# An antibody Fv against the ribosomal silencing factor RsfS

Our starting design was an antibody Fv, a pair of heavy and light variable domains, placed against the ribosomal silencing factor RsfS from an Omnitrophica bacterium. Every structure and binding outcome here is a prediction from modeled complexes, and none was measured.

Target sequence: MNASSSEVKAKVLKLLEFVLEKQANEPVILDVRKTGLSDYFIICSAPSEEQVRAIYNQVLKQCKKNKIKIYHRQDDELSCWVLLDFFDVILHVFTDEARYFYNLEYLWQPAIKMSSIPPAPKKSSKT

Starting design: VH: EVKLLESGGGLVQPGGSLKLSCAASGFPFNKEWMNWVRQAPGKGLEWIGEIDPDSSYINYTPSLKDKFIISRDNAKNTLYLQMIKVRSEDTALYYCVRQDFVLVRLESWGQGTLVTVSA VL: QAVVTQESALTTSPGETVTLTCRSSTGAIAEGQAVNWVQEKPDHLFTGLIGGTNKRFPGVPARFSGSLIGDKAALTITGAQTEDEAIYFCALLYRRLWVFGGGTKLTVL

A model of the two together, with the target as the first chain:
């Protein structure tokens, strides 16, 4: 059964919270409903593969706690790109370098940012 | 070079069963989404279903879900299609197709294996 | 269930430009919708041409291009060649279900 638009957006907000708990860089939401694959992509990044794995594991832990179903996932031990498929949302966690290289954010032009649910701005740390 | 080679087709009686294979090489099979597609005489292409890299997600055309079982063996780089209680309308060429999940592209096609259902 | 419609047959001549179209019963094909074009040549040889609406697969000649025209997806062959005589299918994805068009037989005379 298809979730309502508000249920999907609530899931997006929870997933954003989970990645930000592990200090994911610059999370972006893409509206990909027209692709036929999913409704939204969440794309975020981290400086290293170890930190990408940490974000991924945090999201898995929180999804279990919150009873959020995962349809498909990639469990490679260290990877520059990991994916969690929630059917109506797909979470992508990249290393910063891989995010730039694969450039999914521009592949689905003209993907539109969700202005109603902006990611919380990260206070930059000084080194 | 990417290669997909279907096998296991042949003549089968109505009500019988048959298991098709697709041997894959030239790409990381264990990381790719795979599909089955068929082409019956006088008809176009019909998508049967898909399977994700680790068999955790399998999806079918709804009208076909009770007729087919998709599976894979990543150690053997092989995709399977089990056909159940075949009927004459199941006479077709059966193709395996590699898909890029994120880019949504039907990347590579095999040459098909023919299944003929005849009394 | 979605229906994908294509011309059943088109005829062109070598050197001419020909455009094949693909229409969805569910509405206009939008920018961002994953459209695939596949060529079938004799003895059931299928070759992917275009994915993601306008992205050629590696090795596909530059005379093949994909676009949106009005509400439809389009495959254009600029300067058709005799070896382009084939059947061309479009495929669309609907909630992870692939739907193929009926195919367009292109004759090059």
């Amino acid at each position: 059964m298809n979730a309502s638009s508000s249920e999907v957006k609530a899931k997006v907000l929870k997933l954003l919270e989970f990645v930000l708990e592990k200090q994911a860089n610059e999370p972006v939401i893409l509206d990909v409903r027209k692709t036929g694959l999913s409704d939204y992509f969440i794309i975020c990044s981290a400086p290293s593969e170890e930190q990408v794995r940490a974000i991924y594991n945090q999201v898995l832990k929180q999804c279990k706690k919150n009873k959020i179903k995962i349809y498909h996932r990639q469990d490679d031990e260290l990877s520059c790109w990991v994916l969690l498929d929630f059917f109506d949302v797909i979470l992508h966690v990249f290393t910063d370098e891989a995010r730039y290289f694969y450039n999914l954010e521009y592949l689905w032009q003209p993907a539109i940012k969700m202005s109603s649910i902006p990611p919380a701005p990260k206070k930059s740390s000084k080194t | 070079e990417v290669k997909l080679l279907e096998s296991g087709g042949g003549l089968v009686q109505p009500g019988g069963s048959l298991k098709l294979s697709c041997a894959a090489s030239g790409f990381p099979f264990n990381k790719e989404w795979m599909n089955w597609v068929r082409q019956a005489p006088g008809k176009g292409l019909e998508w049967i279903g898909e399977i994700d890299p680790d068999s955790s997600y399998i999806n079918y055309t709804p009208s076909l879900k009770d007729k087919f079982i998709i599976s894979r063996d990543n150690a053997k780089n092989t995709l399977y299609l089990q056909m159940i209680k075949v009927r004459s309308e199941d006479t077709a060429l059966y193709y395996c197709v590699r898909q890029d999940f994120v880019l949504v592209r039907l990347e590579s096609w095999g040459q098909g294996t023919l299944v003929t259902v005849s009394a | 269930q979605a229906v994908v419609t294509q011309e059943s047959a088109l005829t062109t001549s070598p050197g001419e430009t020909v455009t094949l179209t693909c229409r969805s019963s569910t509405g206009a094909i939008a920018e961002g919708q994953a459209v695939n074009w596949v060529q079938e040549k004799p003895d059931h040889l299928f070759t992917g041409l275009i994915g993601g609406t306008n992205k050629r697969f590696p090795g596909v000649p530059a005379r093949f291009s994909g676009s949106l025209i009005g509400d439809k997806a389009a495959l254009t062959i600029t300067g058709a060649q005799t070896e382009d005589e084939a059947i061309y299918f479009c495929a669309l994805l609907y909630r992870r279900l692939w739907v193929f068009g009926g195919g367009t037989k292109l004759t090059v005379l």

Binder residues carry the label HC or LC, for heavy or light chain, and unlabeled residues belong to the target. Numbering runs sequentially along each chain, without an antibody numbering scheme.

The HC CDR3 loop lay across a largely hydrophobic surface. HC Phe101 met Leu37, Leu83 and Ile90, HC Val102 sat against Trp81, His92 and Leu104, and HC Leu103 and HC Val104 reached Leu107 and Trp108, respectively. Beside it, LC CDR3 held the target loop containing Gly36 and Leu37, while the other two HC loops gathered around Tyr71 and His72.

Each variant was made from the best design up to that point, which we will call the reference, and was compared with it.

## The two CDR3 loops around Leu37

The first variant, HC Val104Pro, was predicted to destabilize the complex severely. The valine had nestled against Leu37 and Trp108, but with proline the Fv could no longer be placed reliably. Proline restricts the backbone and removes its amide hydrogen, so the edit may have distorted the whole loop. We kept the starting design.

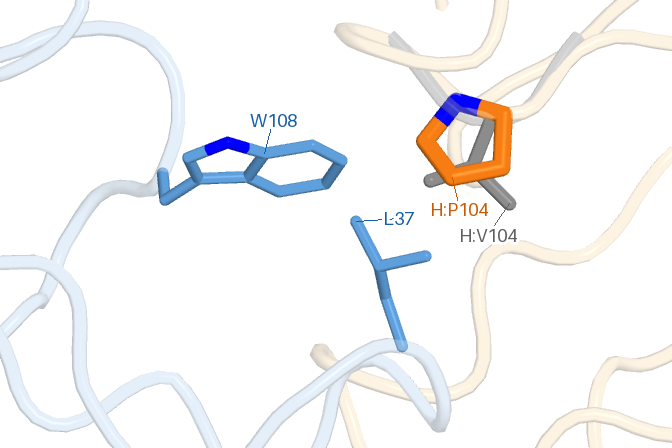
HC Val104Pro laid onto the earlier pose beside Leu37 and Trp108, with the old side chain in gray, the new one in orange and target residues in blue. In every panel, a dashed line is a polar contact in that particular model; the discussion ignores those that don't recur across predictions.

Next came LC Gly32Glu with LC Arg96Thr, a variant predicted to bind far more weakly. LC Gly32 had only grazed Lys34, Thr35 and Trp108. LC Arg96 had made a salt bridge to Asp85 and hydrogen bonds to the backbone of Gly36, Leu37 and Phe87. Threonine lacks that reach and charge, although glutamate may also have crowded the space left by glycine. With no trustworthy pose to separate these explanations, both edits were dropped.

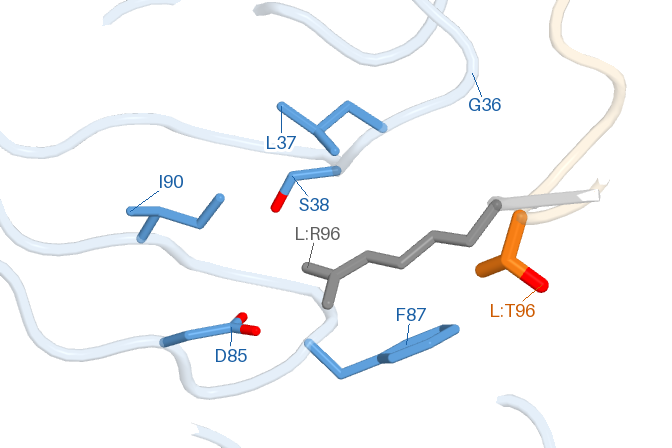
LC Arg96Thr laid onto the earlier pose, with Gly36, Leu37, Asp85 and Phe87 among the target residues drawn.

## The flanks near His72 and Trp108

Together, HC Trp33Thr and LC Thr53Ser were predicted to stabilize the complex. The tryptophan had leaned on His72, and its replacement made no lasting contact. On the other flank, LC Ser53 touched Trp108, where the threonine had held nothing steadily. HC Tyr57 also gained Phe87, although HC Asp52 came close to the like-charged Asp85. Smaller side chains may have let the Fv settle differently, but we cannot credit either edit alone. This variant became the reference.

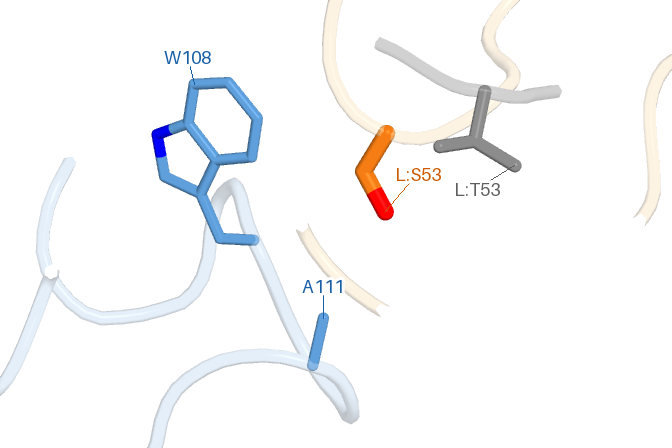
LC Thr53Ser, shown with Trp108 and Ala111 of the target.

With HC Asp100His, the Fv was predicted to bind more tightly. Neither side chain made a persistent contact with the target, and a salt bridge between HC Lys31 and Asp76 was lost, so the contacts do not explain the gain. Removing a negative charge might have helped indirectly, perhaps through the shape of the loop. The histidine was carried forward.

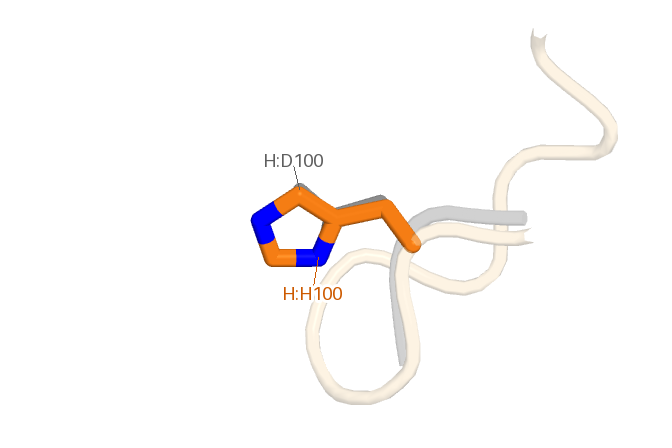
HC Asp100His, with no target residue near enough to be drawn.

## The Asp85 region and the loops around it

The pairing of HC Phe101Leu and LC Arg96Lys was predicted to destabilize the complex greatly. In the reference, the phenylalanine spanned Leu37, His72, Asp85 and Ile90, while the arginine still bridged to Asp85. The variant yielded no dependable pose. Both edits look conservative, yet leucine lacks the broad ring, and lysine keeps the charge without arginine's flat array of hydrogen bond donors. Either loss could have mattered, and the reference stood.

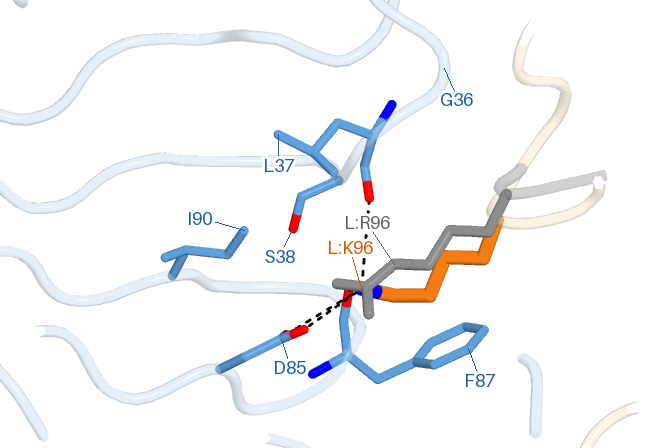
LC Arg96Lys, shown with target residues including Gly36, Leu37, Asp85 and Phe87.

For LC Ala30Pro with LC Tyr94Phe, predicted binding was essentially unchanged. Proline lay against Lys34 as alanine had, and phenylalanine brushed Gly36 just as lightly as tyrosine, suggesting that the hydroxyl contributed little. Elsewhere, HC Lys31 gained a contact with Asp76 and HC Val104 lost Trp108. This variant was not adopted.

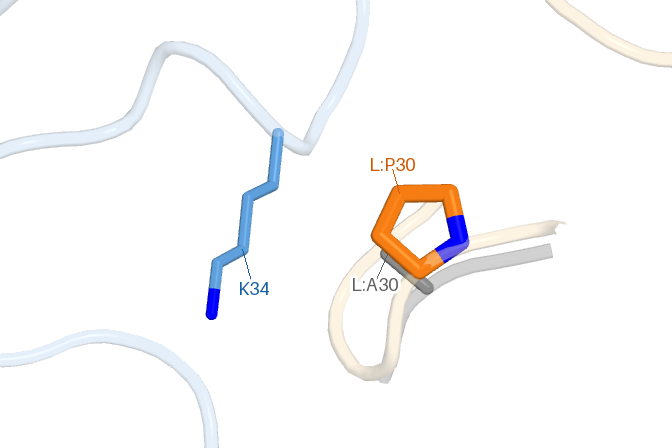
LC Ala30Pro next to the target's Lys34.

HC Tyr57Met combined with HC Phe101Gln gave a variant predicted to bind much more weakly. The tyrosine had rested against Tyr71 and Phe87, and the phenylalanine against a patch including Leu37 and Ile90. Without these rings, modeling found no convincing placement. A polar glutamine seems a poor match for that patch, though the methionine may share the blame. Neither edit was kept.

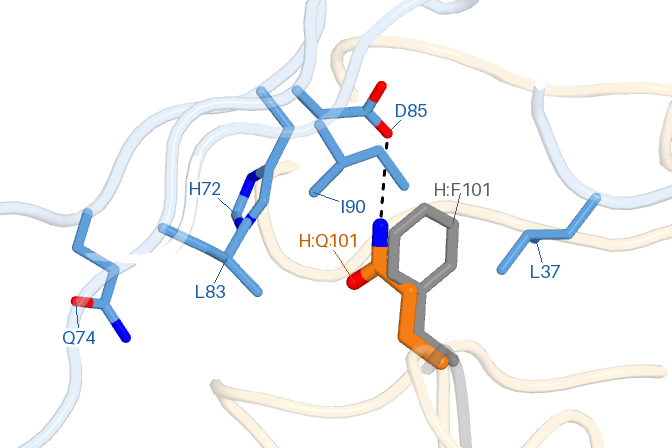
HC Phe101Gln, shown with Leu37, His72, Gln74, Leu83, Asp85 and Ile90.

## The strand from Tyr71 to Gln74

LC Ala30Pro returned, this time with HC Asp54Gln, and the pair was predicted to stabilize the complex. The aspartate had simply touched His72, whereas the longer, neutral glutamine formed a hydrogen bond to the backbone of Arg73. HC Asp52 lost a hydrogen bond to His72 but also escaped the repulsion of Asp85, and HC Pro53 left His72.

The new LC proline again kept the contact with Lys34. That makes the glutamine the likelier contributor, although it was never tested alone. Both edits entered the reference.

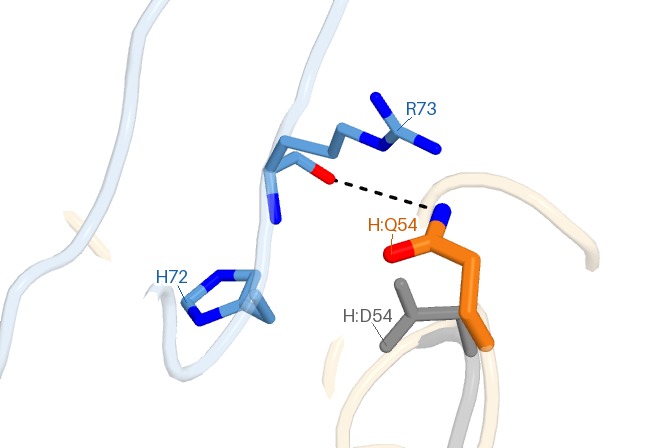
HC Asp54Gln beside His72 and Arg73 of the target.

A variant carrying HC Tyr57Lys and LC Arg95Tyr was predicted to bind more weakly. The lysine retained Tyr71 but lost Phe87. LC Tyr95 preserved the backbone hydrogen bond to Gly36 and the contact with Phe87, and added Ser38, but it exchanged a salt bridge to Asp39 for a hydrogen bond. Contacts from HC Lys31, HC Phe101 and HC Leu103 also fell away. The missing ring and the missing charge pair were both plausible costs, and the reference remained.

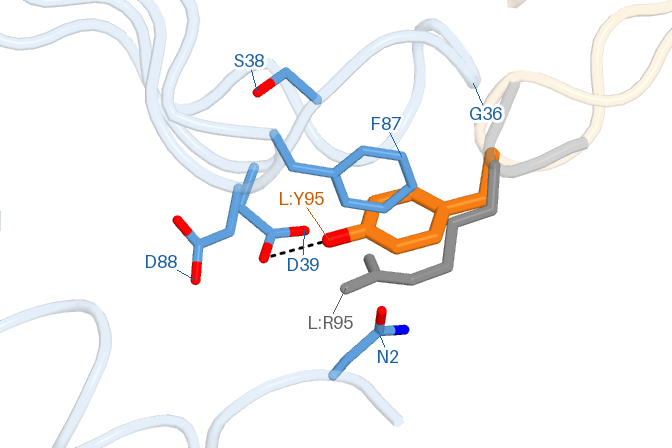
LC Arg95Tyr, with Gly36, Ser38, Asp39 and Phe87 among the surrounding target residues.

When HC Tyr57Asn was combined with HC Phe101Leu, the prediction was a less stable complex. Asparagine made a hydrogen bond to the backbone of Tyr71 but did not reach Phe87. Leucine retained only Leu37, giving up His72, Gln74, Asp85 and Ile90, and the bond from HC Gln54 to Arg73 disappeared. The new polar contact apparently could not repay those losses, so we set the variant aside.

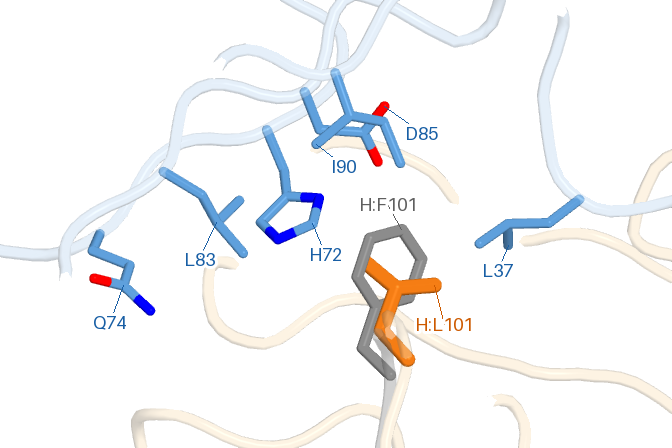
HC Phe101Leu, shown with Leu37, His72, Gln74, Leu83, Asp85 and Ile90.

## The hydrophobic surface beneath HC CDR3

The edits HC Lys31Tyr and HC Val102Trp were predicted to destabilize the complex markedly. HC Tyr31 lay against Gln74, in place of the lysine's hydrogen bond to the Asp75 backbone. The tryptophan kept valine's partners, Trp81, His92 and Leu104, and added Phe41 and Leu107, while HC Phe101 traded Gln74 for Leu83. Notice that wider contact did not bring a better prediction. The large ring may have strained the fit, or the lost hydrogen bond may have mattered. The reference was retained.

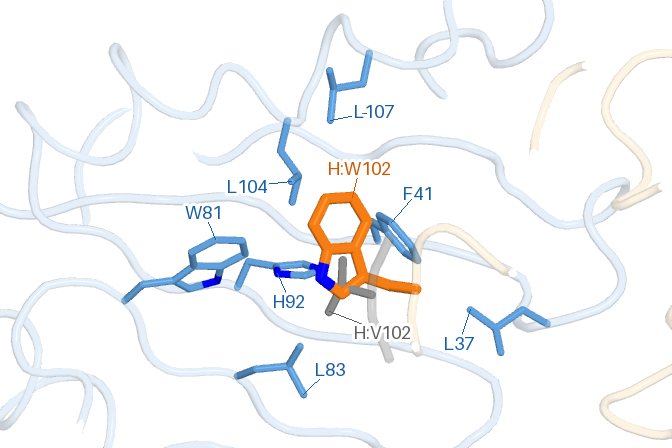
HC Val102Trp among target residues including Phe41, Trp81, His92, Leu104 and Leu107.

Much weaker binding was predicted for HC Gln54Asp with HC Val102Phe. Restoring the aspartate exchanged the Arg73 hydrogen bond for a contact with His72, and HC Asp52 again approached Asp85. HC Lys31 switched from Asp75 to Gln74 and Asp76. The new phenylalanine added Leu83 to valine's contacts, but its neighbor HC Phe101 lost Leu37 and Gln74. Extra bulk may have displaced that neighbor, although undoing the earlier edit could also account for part of the loss. Both edits were discarded.

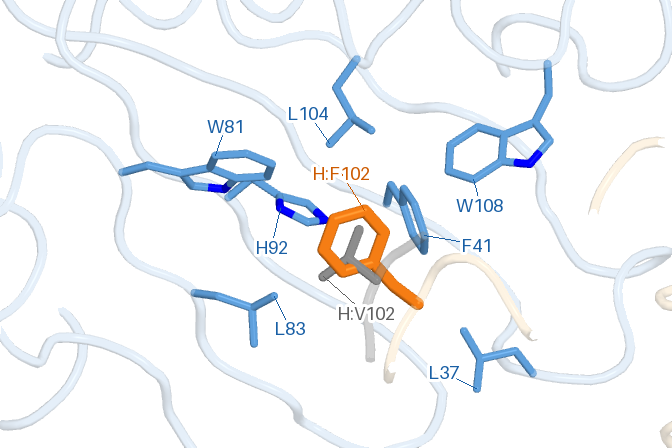
HC Val102Phe, shown with target residues including Trp81, Leu83, His92 and Leu104.

On its own, HC Leu103Tyr was predicted to leave the stability of the complex about the same. Tyrosine kept Leu107 and added Leu104, while HC Phe101 lost Gln74 and HC Lys31 moved from Asp75 to Asp76. This position seemed to have room for a ring without profiting from one, and the leucine stayed.

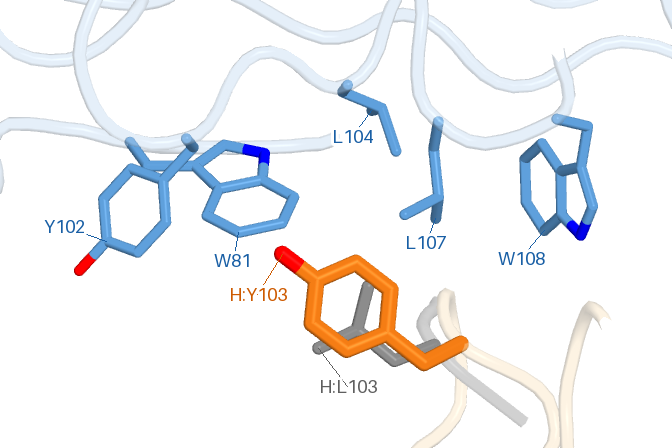
HC Leu103Tyr, shown with Trp81, Tyr102, Leu104, Leu107 and Trp108 of the target.

With HC Phe101Leu and LC Leu93Thr, the Fv was predicted to bind far more weakly. HC Leu101 held Leu37 and His72 but lost Gln74, Asp85 and Ile90, and LC Thr93 touched Gly36 but no longer Leu37. HC Val102 also left Trp81 and HC Gln54 released Arg73, despite new contacts from HC Pro53 and HC Ser56. Shrinking two side chains around Leu37 probably loosened the center of the interface. The reference did not change.

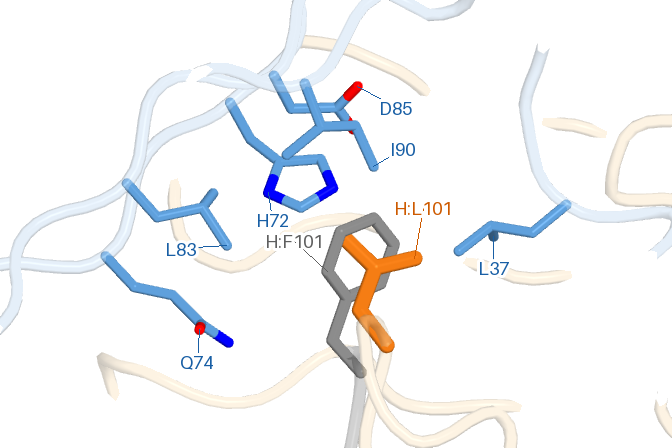
HC Phe101Leu in this variant, with Leu37, His72, Gln74, Leu83, Asp85 and Ile90 drawn.

## The whole interface

The best design overall was the eighth variant, which carried HC Trp33Thr, HC Asp54Gln, HC Asp100His, LC Ala30Pro and LC Thr53Ser. It was predicted to bind far more tightly than the start, with a confidently modeled interface.

Final design: VH: EVKLLESGGGLVQPGGSLKLSCAASGFPFNKETMNWVRQAPGKGLEWIGEIDPQSSYINYTPSLKDKFIISRDNAKNTLYLQMIKVRSEDTALYYCVRQHFVLVRLESWGQGTLVTVSA VL: QAVVTQESALTTSPGETVTLTCRSSTGAIPEGQAVNWVQEKPDHLFTGLIGGSNKRFPGVPARFSGSLIGDKAALTITGAQTEDEAIYFCALLYRRLWVFGGGTKLTVL

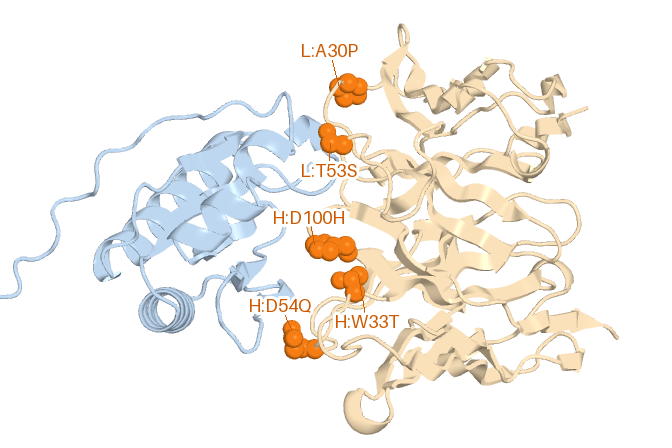
The final complex, with the target in pale blue, the binder in pale orange and the side chains that differ from the start as orange spheres.

So what did this target want? The predictions favored a hydrophobic center with closely fitted side chains: an aromatic ring at HC 101 over Leu37 and Ile90, a compact valine at HC 102 against Trp81 and His92, valine at HC 104 by Trp108, and leucine at LC 93 beside Leu37. HC 103 accepted either leucine or tyrosine.

Around that center, they favored arginines at LC 95 and LC 96, paired with Asp39 and Asp85 while their main chain bonded to Gly36. They also favored tyrosine at HC 57 between Tyr71 and Phe87, and glutamine at HC 54 reaching the Arg73 backbone. The gains came from edits outside the central contacts, including small polar residues at HC 33 and LC 53 and histidine in place of aspartate at HC 100.

The clearest thing to avoid was proline at HC 104. The predictions also disfavored every variant that replaced HC Phe101, HC Tyr57 or either of those arginines, or that enlarged HC Val102, although those edits always came in pairs and their individual costs remain uncertain.